# Editing an antibody against a Cro/Cl family regulator

The target is a Cro/Cl family transcriptional regulator from Neisseriaceae.

Target sequence: MDIREYFTKHPGSQLALAKLLNVTPGFVNHLVMGRRPVPIKYCLQIERYTEGKVTRRDLRPNDFAQIWPELAA

Starting antibody Fv, numbered sequentially along each chain: VH: QVQLVQSGAEVKKPGSSVKVSCKASGGTFKNGLFIWVRQAPGQGLEWMGLINPLLGTANYAQKFQGRVTITADKSTTTAYMELSSLRSEDTAVYYCAREEVSGDLIYIVDWGQGTLVTVSS VL: DIQMTQSPSTLSASVGDRVTITCRASQSVYYYLAWYQQKPGKAPKLLIYKASTLYSGVPSRFSGSGSGTEFTLTISSLQPDDFATYYCQQNLELTGTFGQGTKLEIK

Here is the predicted structure of the unmutated complex.
């Protein structure tokens, strides 16, 4: 599922994710709203945080196969 | 669930440094942070800093900025806290802990046994 | 940093008493508040997280309430094992500040 859909179901989860990533809540909100691309370095942590509901492929749909070739199959 | 084992007690002279280790085992460190907390004799708990061992990002309480360095080895799930320019008031028990971040839940669930650091002339 | 202030600093009580410890935050922490119990020579133990949720294995005589800036920990019927020092901690910010502690003593 996409990241915006995930956070619609989980009010307050953006604050917890911001703490985990060591970023501001505003930064997380910009990622969730699609106002900026999700940095590669955060993608695995976000996937783990959402228990796989938001995958690295979901976060980087246009270039995931270049970043993580093991996901291209 | 997660067991945190710290390095042994140390006696240090003023002006020196101490490095305490904290190894996590026996569980999953999936979405957790290493936290360092100290407690001077007869005093309360004092939050010092944290590290995300997956990302390698650390953050420190303002009081300790410039004197504390927190690092982690992801492959061994071990955190390290180094405190420099030691003074007698740095005499304390130093705890490592695991802060779980899951959903909208944030809490410290696992604590190490503590490491007594004594700073004396 | 968000400052956490506990009251009272020391509380004397007898077995069977109902006791209440309060914690005030300098600004809203919503429900990102935890309570810990510490006995001498031991690491703290988690009692309550998310302001009011009991951690697994904690006796039901412990309860937490509040949100925003005002929080309480209640022990409904004090047991001999409950004489300890209690700390609140805000977990909203990266710097997770503790209250100064409340020592619960036998009367």
């Amino acid at each position: 599922m996409d990241i915006r859909e995930y956070f619609t179901k989980h009010p307050g989860s953006q604050l917890a994710l911001a703490k985990l990533l060591n970023v501001t809540p505003g930064f997380v909100n910009h990622l969730v709203m699609g106002r900026r691309p999700v940095p590669i370095k955060y993608c695995l942590q976000i996937e783990r945080y959402t228990e796989g509901k938001v995958t690295r492929r979901d976060l980087r749909p246009n270039d995931f196969a270049q970043i993580w070739p093991e996901l291209a199959a | 669930q997660v067991q945190l084992v710290q390095s042994g007690a140390e006696v240090k002279k003023p002006g020196s440094s101490v490095k305490v280790s904290c190894k996590a085992s026996g569980g999953t460190f999936k979405n957790g942070l290493f936290i360092w907390v100290r407690q001077a004799p007869g005093q309360g708990l004092e939050w010092m800093g944290l590290i995300n061992p997956l990302l390698g990002t650390a953050n420190y309480a303002q009081k300790f900025q410039g004197r504390v360095t927190i690092t982690a080895d992801k492959s061994t799930t071990t955190a390290y806290m180094e405190l420099s320019s030691l003074r007698s008031e740095d005499t304390a028990v130093y705890y490592c802990a695991r802060e779980e971040v899951s959903g909208d839940l944030i809490y410290i669930v696992d604590w190490g046994q503590g490491t007594l650091v004594t700073v004396s002339s | 940093d968000i400052q956490m202030t506990q009251s009272p600093s020391t509380l004397s009580a007898s077995v069977g008493d109902r006791v209440t410890i309060t914690c005030r935050a300098s600004q809203s922490v919503y429900y990102y508040l935890a309570w810990y119990q510490q006995k001498p020579g031991k690491a703290p133990k988690l009692l309550i997280y998310k302001a009011s949720t009991l951690y697994s294995g904690v006796p039901s005589r412990f309860s937490g309430s509040g949100s925003g800036t005002e929080f309480t920990l209640t022990i409904s019927s004090l047991q001999p094992d409950d004489f300890a020092t209690y700390y609140c901690q805000q977990n909203l910010e990266l710097t997770g500040t503790f209250g100064q502690g409340t020592k619960l003593e036998i009367k």

Every structure and every change in binding here is computed, not measured.

## Light Asn91→Tyr

Light Asn91 hydrogen-bonds through its backbone to target Lys19. With tyrosine as the only difference, would binding stay the same?

Result: No, it is predicted to decrease, so the starting design remains the template, our best so far. Tyrosine only grazes target Lys19, and light Tyr30 and Tyr32 lose contacts too. Despite a new hydrogen bond elsewhere, the ring probably unsettles these loops.

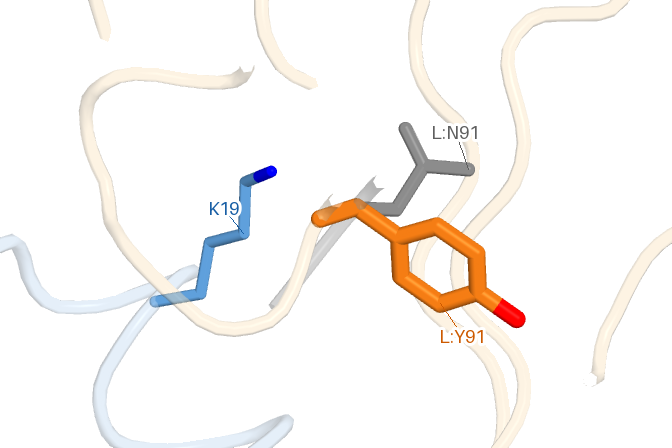
Light Asn91→Tyr beside target Lys19, with the old side chain gray, the new one orange and the target blue. Dashes in these pictures mark polar contacts in a single prediction; a bond that most other predictions lack is treated as absent in the text.

## Heavy Leu105→Gly

Heavy Leu105 makes no lasting target contact. Is a glycine mutant at least as good as the template?

Result: Yes, it surpasses it in predicted binding and becomes the template. Glycine makes no lasting contact either, and some contacts with target Arg48 and Tyr49 disappear, leaving the gain unexplained.

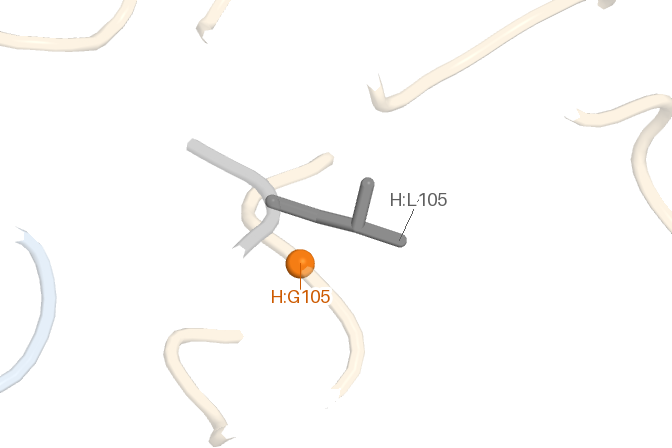
Heavy Leu105→Gly, with no target residue near enough to draw.

## Heavy Leu33→Phe, Ser102→Thr and Asp104→Glu

Heavy Leu33 rests on target Leu20, heavy Ser102 grazes target Ala16 and Tyr49, and heavy Asp104 sits near the like-charged target Glu51. Are these edits likely to make the antibody stickier?

Result: Yes, it is predicted to be stickier, and all three carry forward. Phenylalanine adds contact with target Lys19, threonine behaves like serine, and glutamate brushes target His10. Heavy Asn31 gains hydrogen bonds to target Gln45 and Arg48. Reduced repulsion may help, but this mutant cannot separate the contributions.

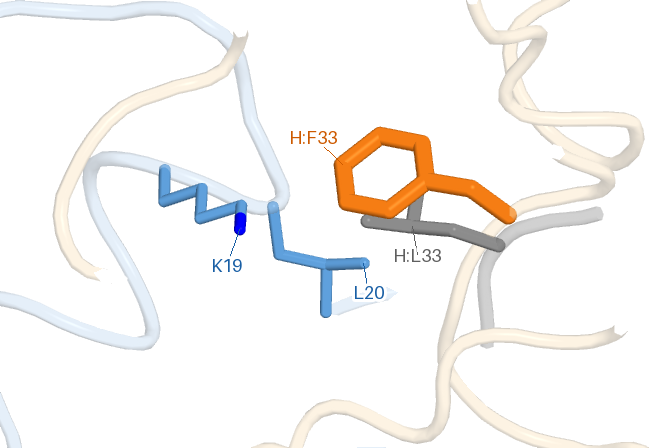
Heavy Leu33→Phe with target Lys19 and Leu20.

## Heavy Val101→Tyr

Heavy Val101 nestles against target Ala16 and Leu20. Would binding hold steady with tyrosine there?

Result: No, predicted binding drops sharply. No reliable pose emerges, perhaps because the ring cannot fit a space suited to valine.

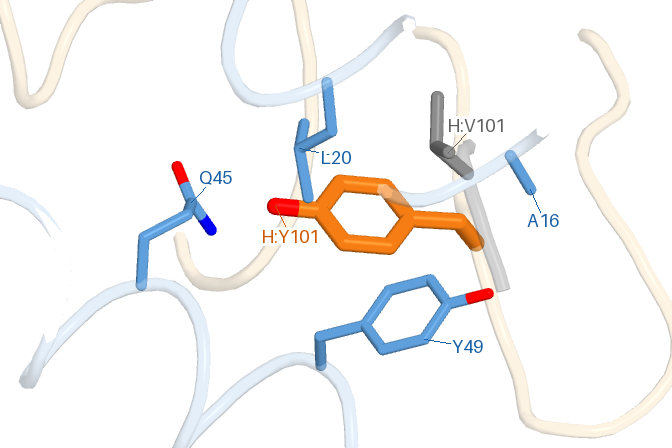
Heavy Val101→Tyr laid onto the template's pose, with target Ala16, Leu20, Gln45 and Tyr49.

## Heavy Leu54→His, light Tyr32→Met and light Leu94→Trp

Heavy Leu54 lies against target Leu44, Gln45 and Arg48. Light Tyr32 touches target Leu15 and hydrogen-bonds to the backbone of target Gly12, while light Leu94 meets target Lys19 and Asn22. Does this mutant match the template?

Result: No, it is predicted to fall far short. Histidine scarcely reaches the target, methionine moves to target Ala16, and tryptophan keeps leucine's partners. Lost packing may matter, though no single edit can be blamed.

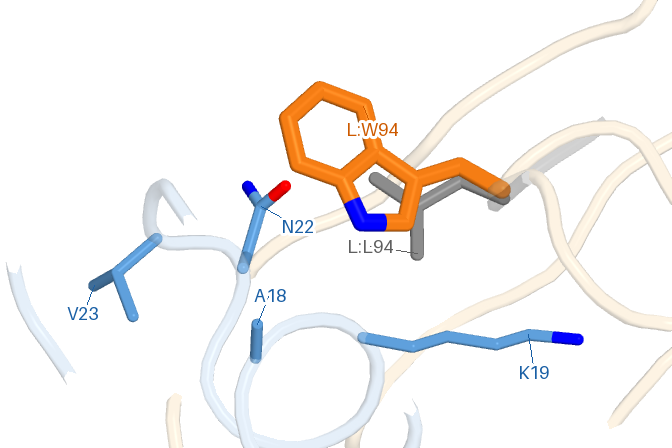
Light Leu94→Trp with target Ala18, Lys19, Asn22 and Val23.

## Heavy Leu55→Ser

Heavy Leu55 presses against target Leu21 and Tyr42. Is serine likely to tighten binding?

Result: No, predicted binding weakens. Serine loses both contacts and is probably too short and polar to cover this hydrophobic patch.

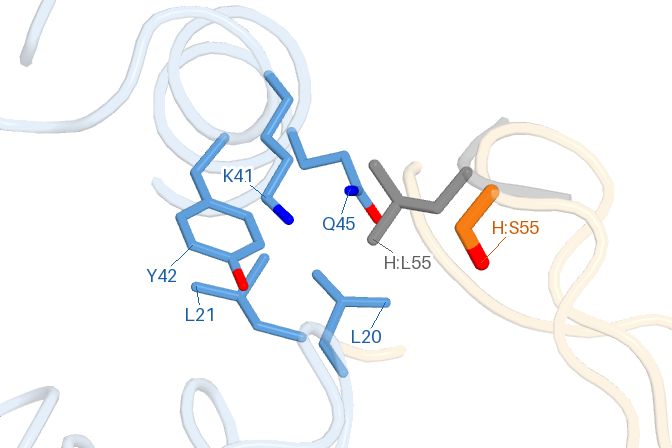
Heavy Leu55→Ser among target residues including Leu21 and Tyr42.

## Light Leu94→Asn

Light Leu94 leans on target Lys19 and Asn22. If it alone became asparagine, would binding stay the same?

Result: Yes, predicted binding is about level, and the template keeps leucine. Asparagine still touches target Lys19 and hydrogen-bonds to target Asn22, possibly an even trade for nonpolar contact.

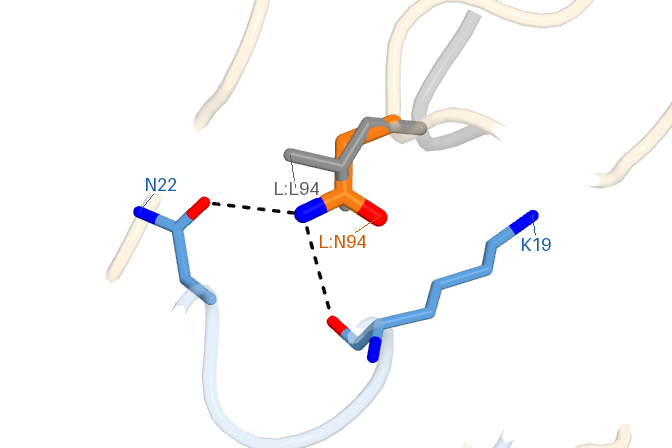
Light Leu94→Asn with target Lys19 and Asn22.

## Heavy Gly103→Pro

Heavy Gly103 only skims target Ser13 and Tyr49. Does proline clear the bar set by the template?

Result: Yes, predicted binding improves, and proline joins the template. Its ring sits against target Tyr6 and Tyr49. Proline pairs well with aromatic rings and may also steady the loop.

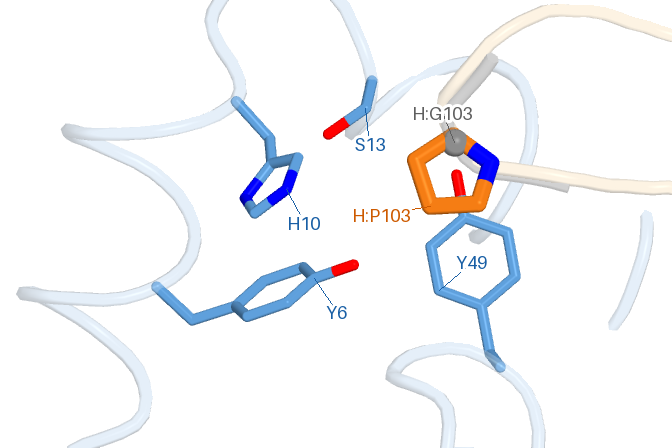
Heavy Gly103→Pro with target Tyr6, His10, Ser13 and Tyr49.

## Heavy Phe33→Tyr

Heavy Phe33 covers target Lys19 and Leu20. Is tyrosine's extra hydroxyl likely to make the antibody stickier?

Result: No, it is predicted to be less sticky, although tyrosine keeps the packing and hydrogen-bonds to both residues' backbones. Those bonds may not repay the cost of stripping water from the hydroxyl.

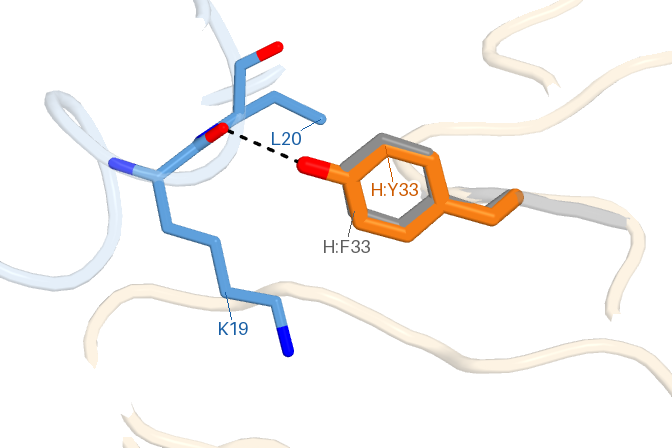
Heavy Phe33→Tyr with target Lys19 and Leu20.

## Heavy Ile106→Lys

Heavy Ile106 rests on target Ala16. Would lysine leave binding unchanged?

Result: No, predicted binding falls steeply, with no dependable pose. A positive charge probably suits neither the nonpolar contact nor nearby target Lys19.

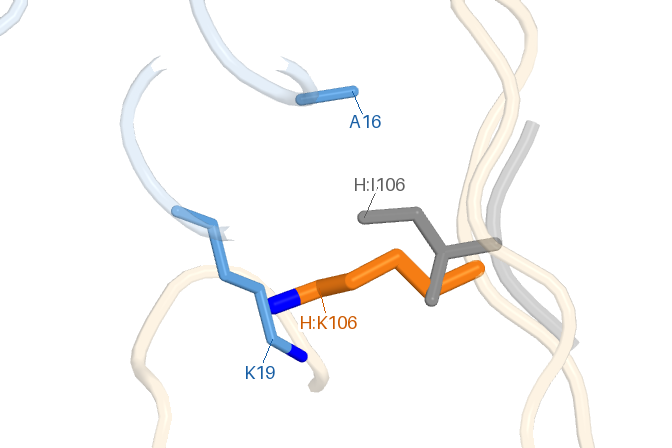
Heavy Ile106→Lys laid onto the template's pose, with target Ala16 and Lys19.

## Heavy Asn31→Tyr, heavy Phe33→Met and light Tyr32→Phe

Heavy Asn31 touches target Leu20, Arg48 and Tyr49, and hydrogen-bonds to target Gln45 and the Arg48 backbone. Heavy Phe33 covers target Lys19 and Leu20, and light Tyr32 meets target Leu15. Does this mutant measure up?

Result: No, its predicted binding is far weaker. Methionine and phenylalanine preserve their positions' contacts, but heavy Tyr31 keeps only packing against target Arg48, which now has the like-charged heavy Lys30 nearby. The lost hydrogen bonds are a plausible cause, though not tested alone.

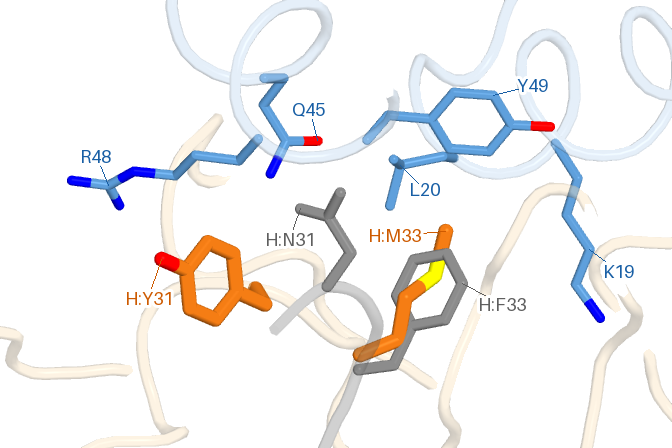
Heavy Asn31→Tyr and Phe33→Met with target Lys19, Leu20, Gln45, Arg48 and Tyr49.

## Heavy Val101→Thr

Heavy Val101 contacts target Ala16 and Leu20. Is the similarly sized threonine likely to grip better?

Result: No, the predicted grip is much weaker. The pose shifts, placing threonine against target Leu44, Gln45 and Arg48. Together with the tyrosine mutant, this suggests the original site needs something both compact and nonpolar.

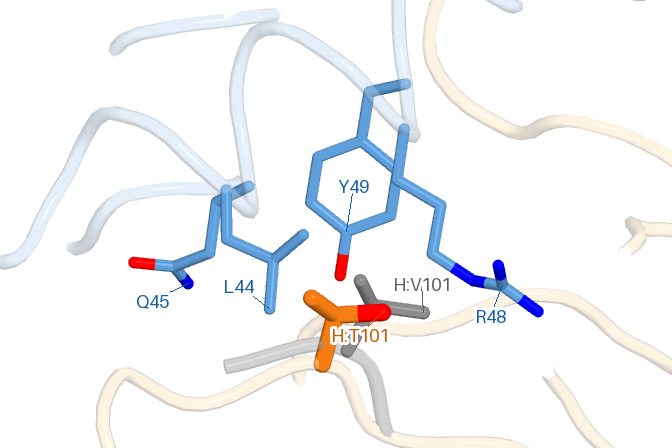
Heavy Val101→Thr with target Leu44, Gln45, Arg48 and Tyr49, the template laid onto the new pose.

## Heavy Ile106→Val

Heavy Ile106 touches target Ala16. Would binding stay the same with valine, one carbon smaller?

Result: Yes, it is predicted to be about the same, and isoleucine stays. Valine merely brushes target Ala16 and Lys19. Given the lysine mutant, nonpolar character may matter more than exact size.

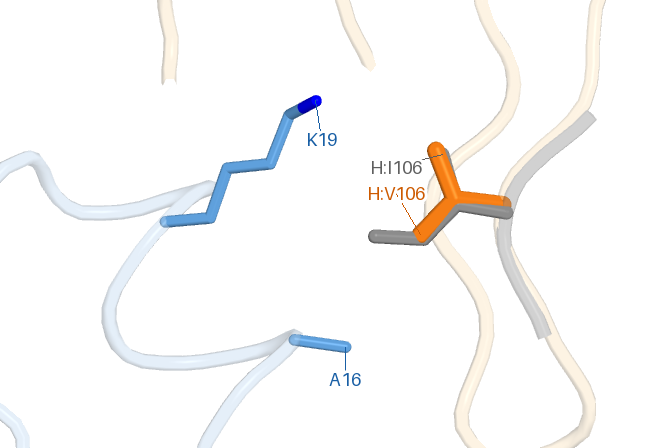
Heavy Ile106→Val with target Ala16 and Lys19.

## Heavy Asn31→Gly, heavy Ile106→Lys and light Tyr32→Arg

Heavy Asn31 hydrogen-bonds to target Gln45 and Arg48, while heavy Ile106 and light Tyr32 touch target Ala16 and Leu15, respectively. Is this combination as good as the template?

Result: No, predicted binding is far poorer, and no trustworthy pose appears. The lysine edit did this alone, so the other two cannot be judged.

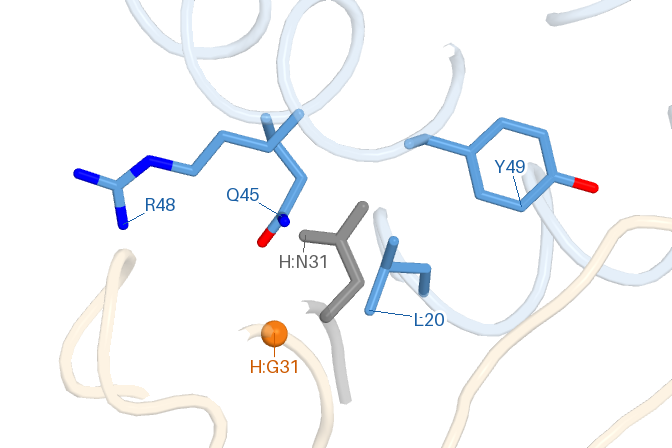
Heavy Asn31→Gly laid onto the template's pose, with target Leu20, Gln45, Arg48 and Tyr49.

## Heavy Phe33→Leu

Heavy Phe33 lies over target Lys19 and Leu20. Is restoring leucine likely to strengthen binding?

Result: No, predicted binding is essentially unchanged, and phenylalanine stays. Leucine holds only target Leu20, which seems sufficient. This hints that the earlier joint gain owed more to heavy Thr102 or Glu104.

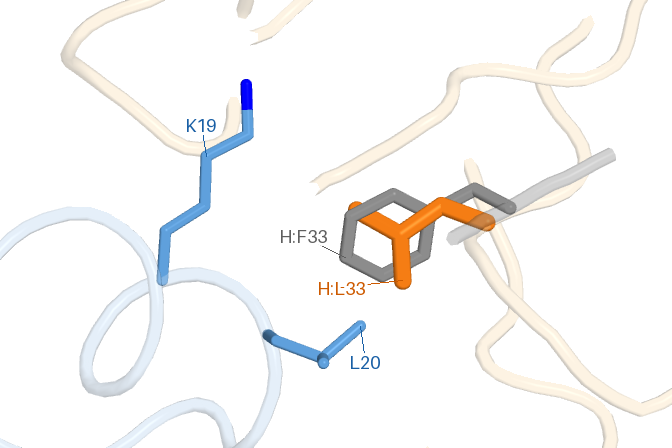
Heavy Phe33→Leu with target Lys19 and Leu20.

## Heavy Leu54→Met

Heavy Leu54 sits against target Leu44, Gln45 and Arg48. Would methionine leave binding as it is?

Result: Yes, predicted binding is similar, so leucine stays. Methionine keeps the same partners, suggesting that a flexible nonpolar chain serves equally well.

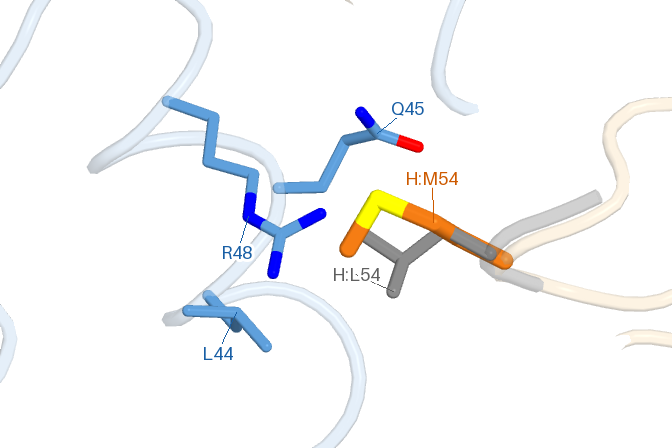
Heavy Leu54→Met with target Leu44, Gln45 and Arg48.

## Heavy Lys30→Trp

Heavy Lys30 forms a salt bridge with target Glu51. Does a tryptophan mutant reach the template's level?

Result: Yes, it roughly matches it in predicted binding, without replacing it. Tryptophan lies against target Arg48 and hydrogen-bonds through its backbone to target Gln45. That may offset losing the salt bridge and heavy Asn31's hydrogen bonds.

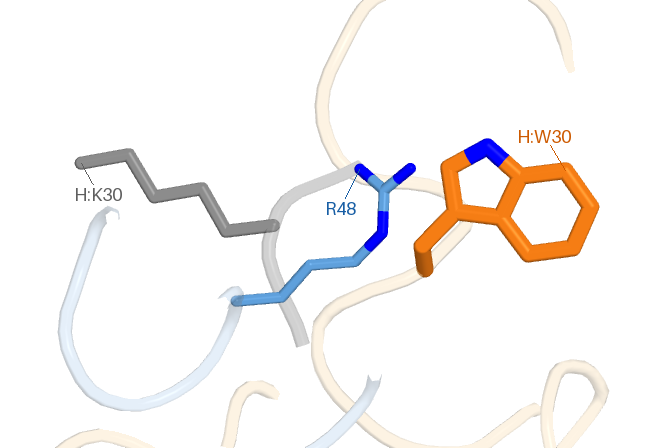
Heavy Lys30→Trp with target Arg48, the template laid onto the new pose.

## The final design

The best design carries heavy Leu33→Phe, Ser102→Thr, Gly103→Pro, Asp104→Glu and Leu105→Gly. It is predicted to bind far better than the start, with a confidently modelled interface.

Final sequence: VH: QVQLVQSGAEVKKPGSSVKVSCKASGGTFKNGFFIWVRQAPGQGLEWMGLINPLLGTANYAQKFQGRVTITADKSTTTAYMELSSLRSEDTAVYYCAREEVTPEGIYIVDWGQGTLVTVSS VL: DIQMTQSPSTLSASVGDRVTITCRASQSVYYYLAWYQQKPGKAPKLLIYKASTLYSGVPSRFSGSGSGTEFTLTISSLQPDDFATYYCQQNLELTGTFGQGTKLEIK

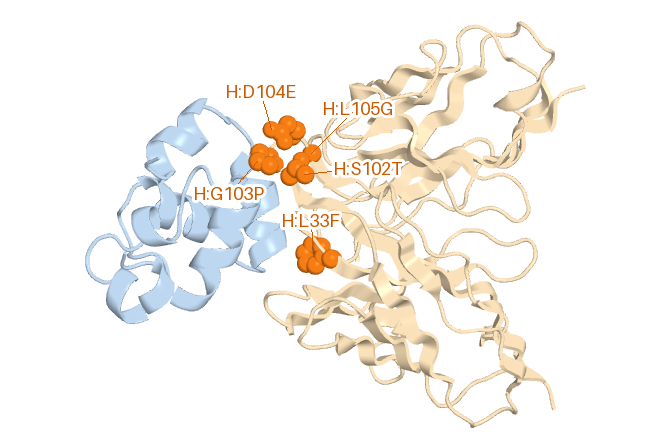
The final complex, target pale blue and antibody pale orange, with changed side chains as orange spheres.

## What this target wants

The predictions favor nonpolar cover for target Ala16 and Leu20: valine at heavy 101, isoleucine or valine at heavy 106, and phenylalanine or leucine at heavy 33. They also favor heavy Leu55 on target Leu21 and Tyr42, leucine or methionine at heavy 54, heavy Pro103 against target Tyr6 and Tyr49, and glycine at heavy 105.

Polar contacts surround this core. Heavy Asn31 and Asn52 engage target Gln45, while heavy Glu99 and the backbones of light Asn91 and Glu93 hold target Lys19. Heavy 30 and light 94 tolerate some variety.

The predictions argue against tyrosine or threonine at heavy 101, lysine at heavy 106, serine at heavy 55, and tyrosine at heavy 33 or light 91. On this surface, they reward well-fitted nonpolar side chains more reliably than extra hydrogen bonds.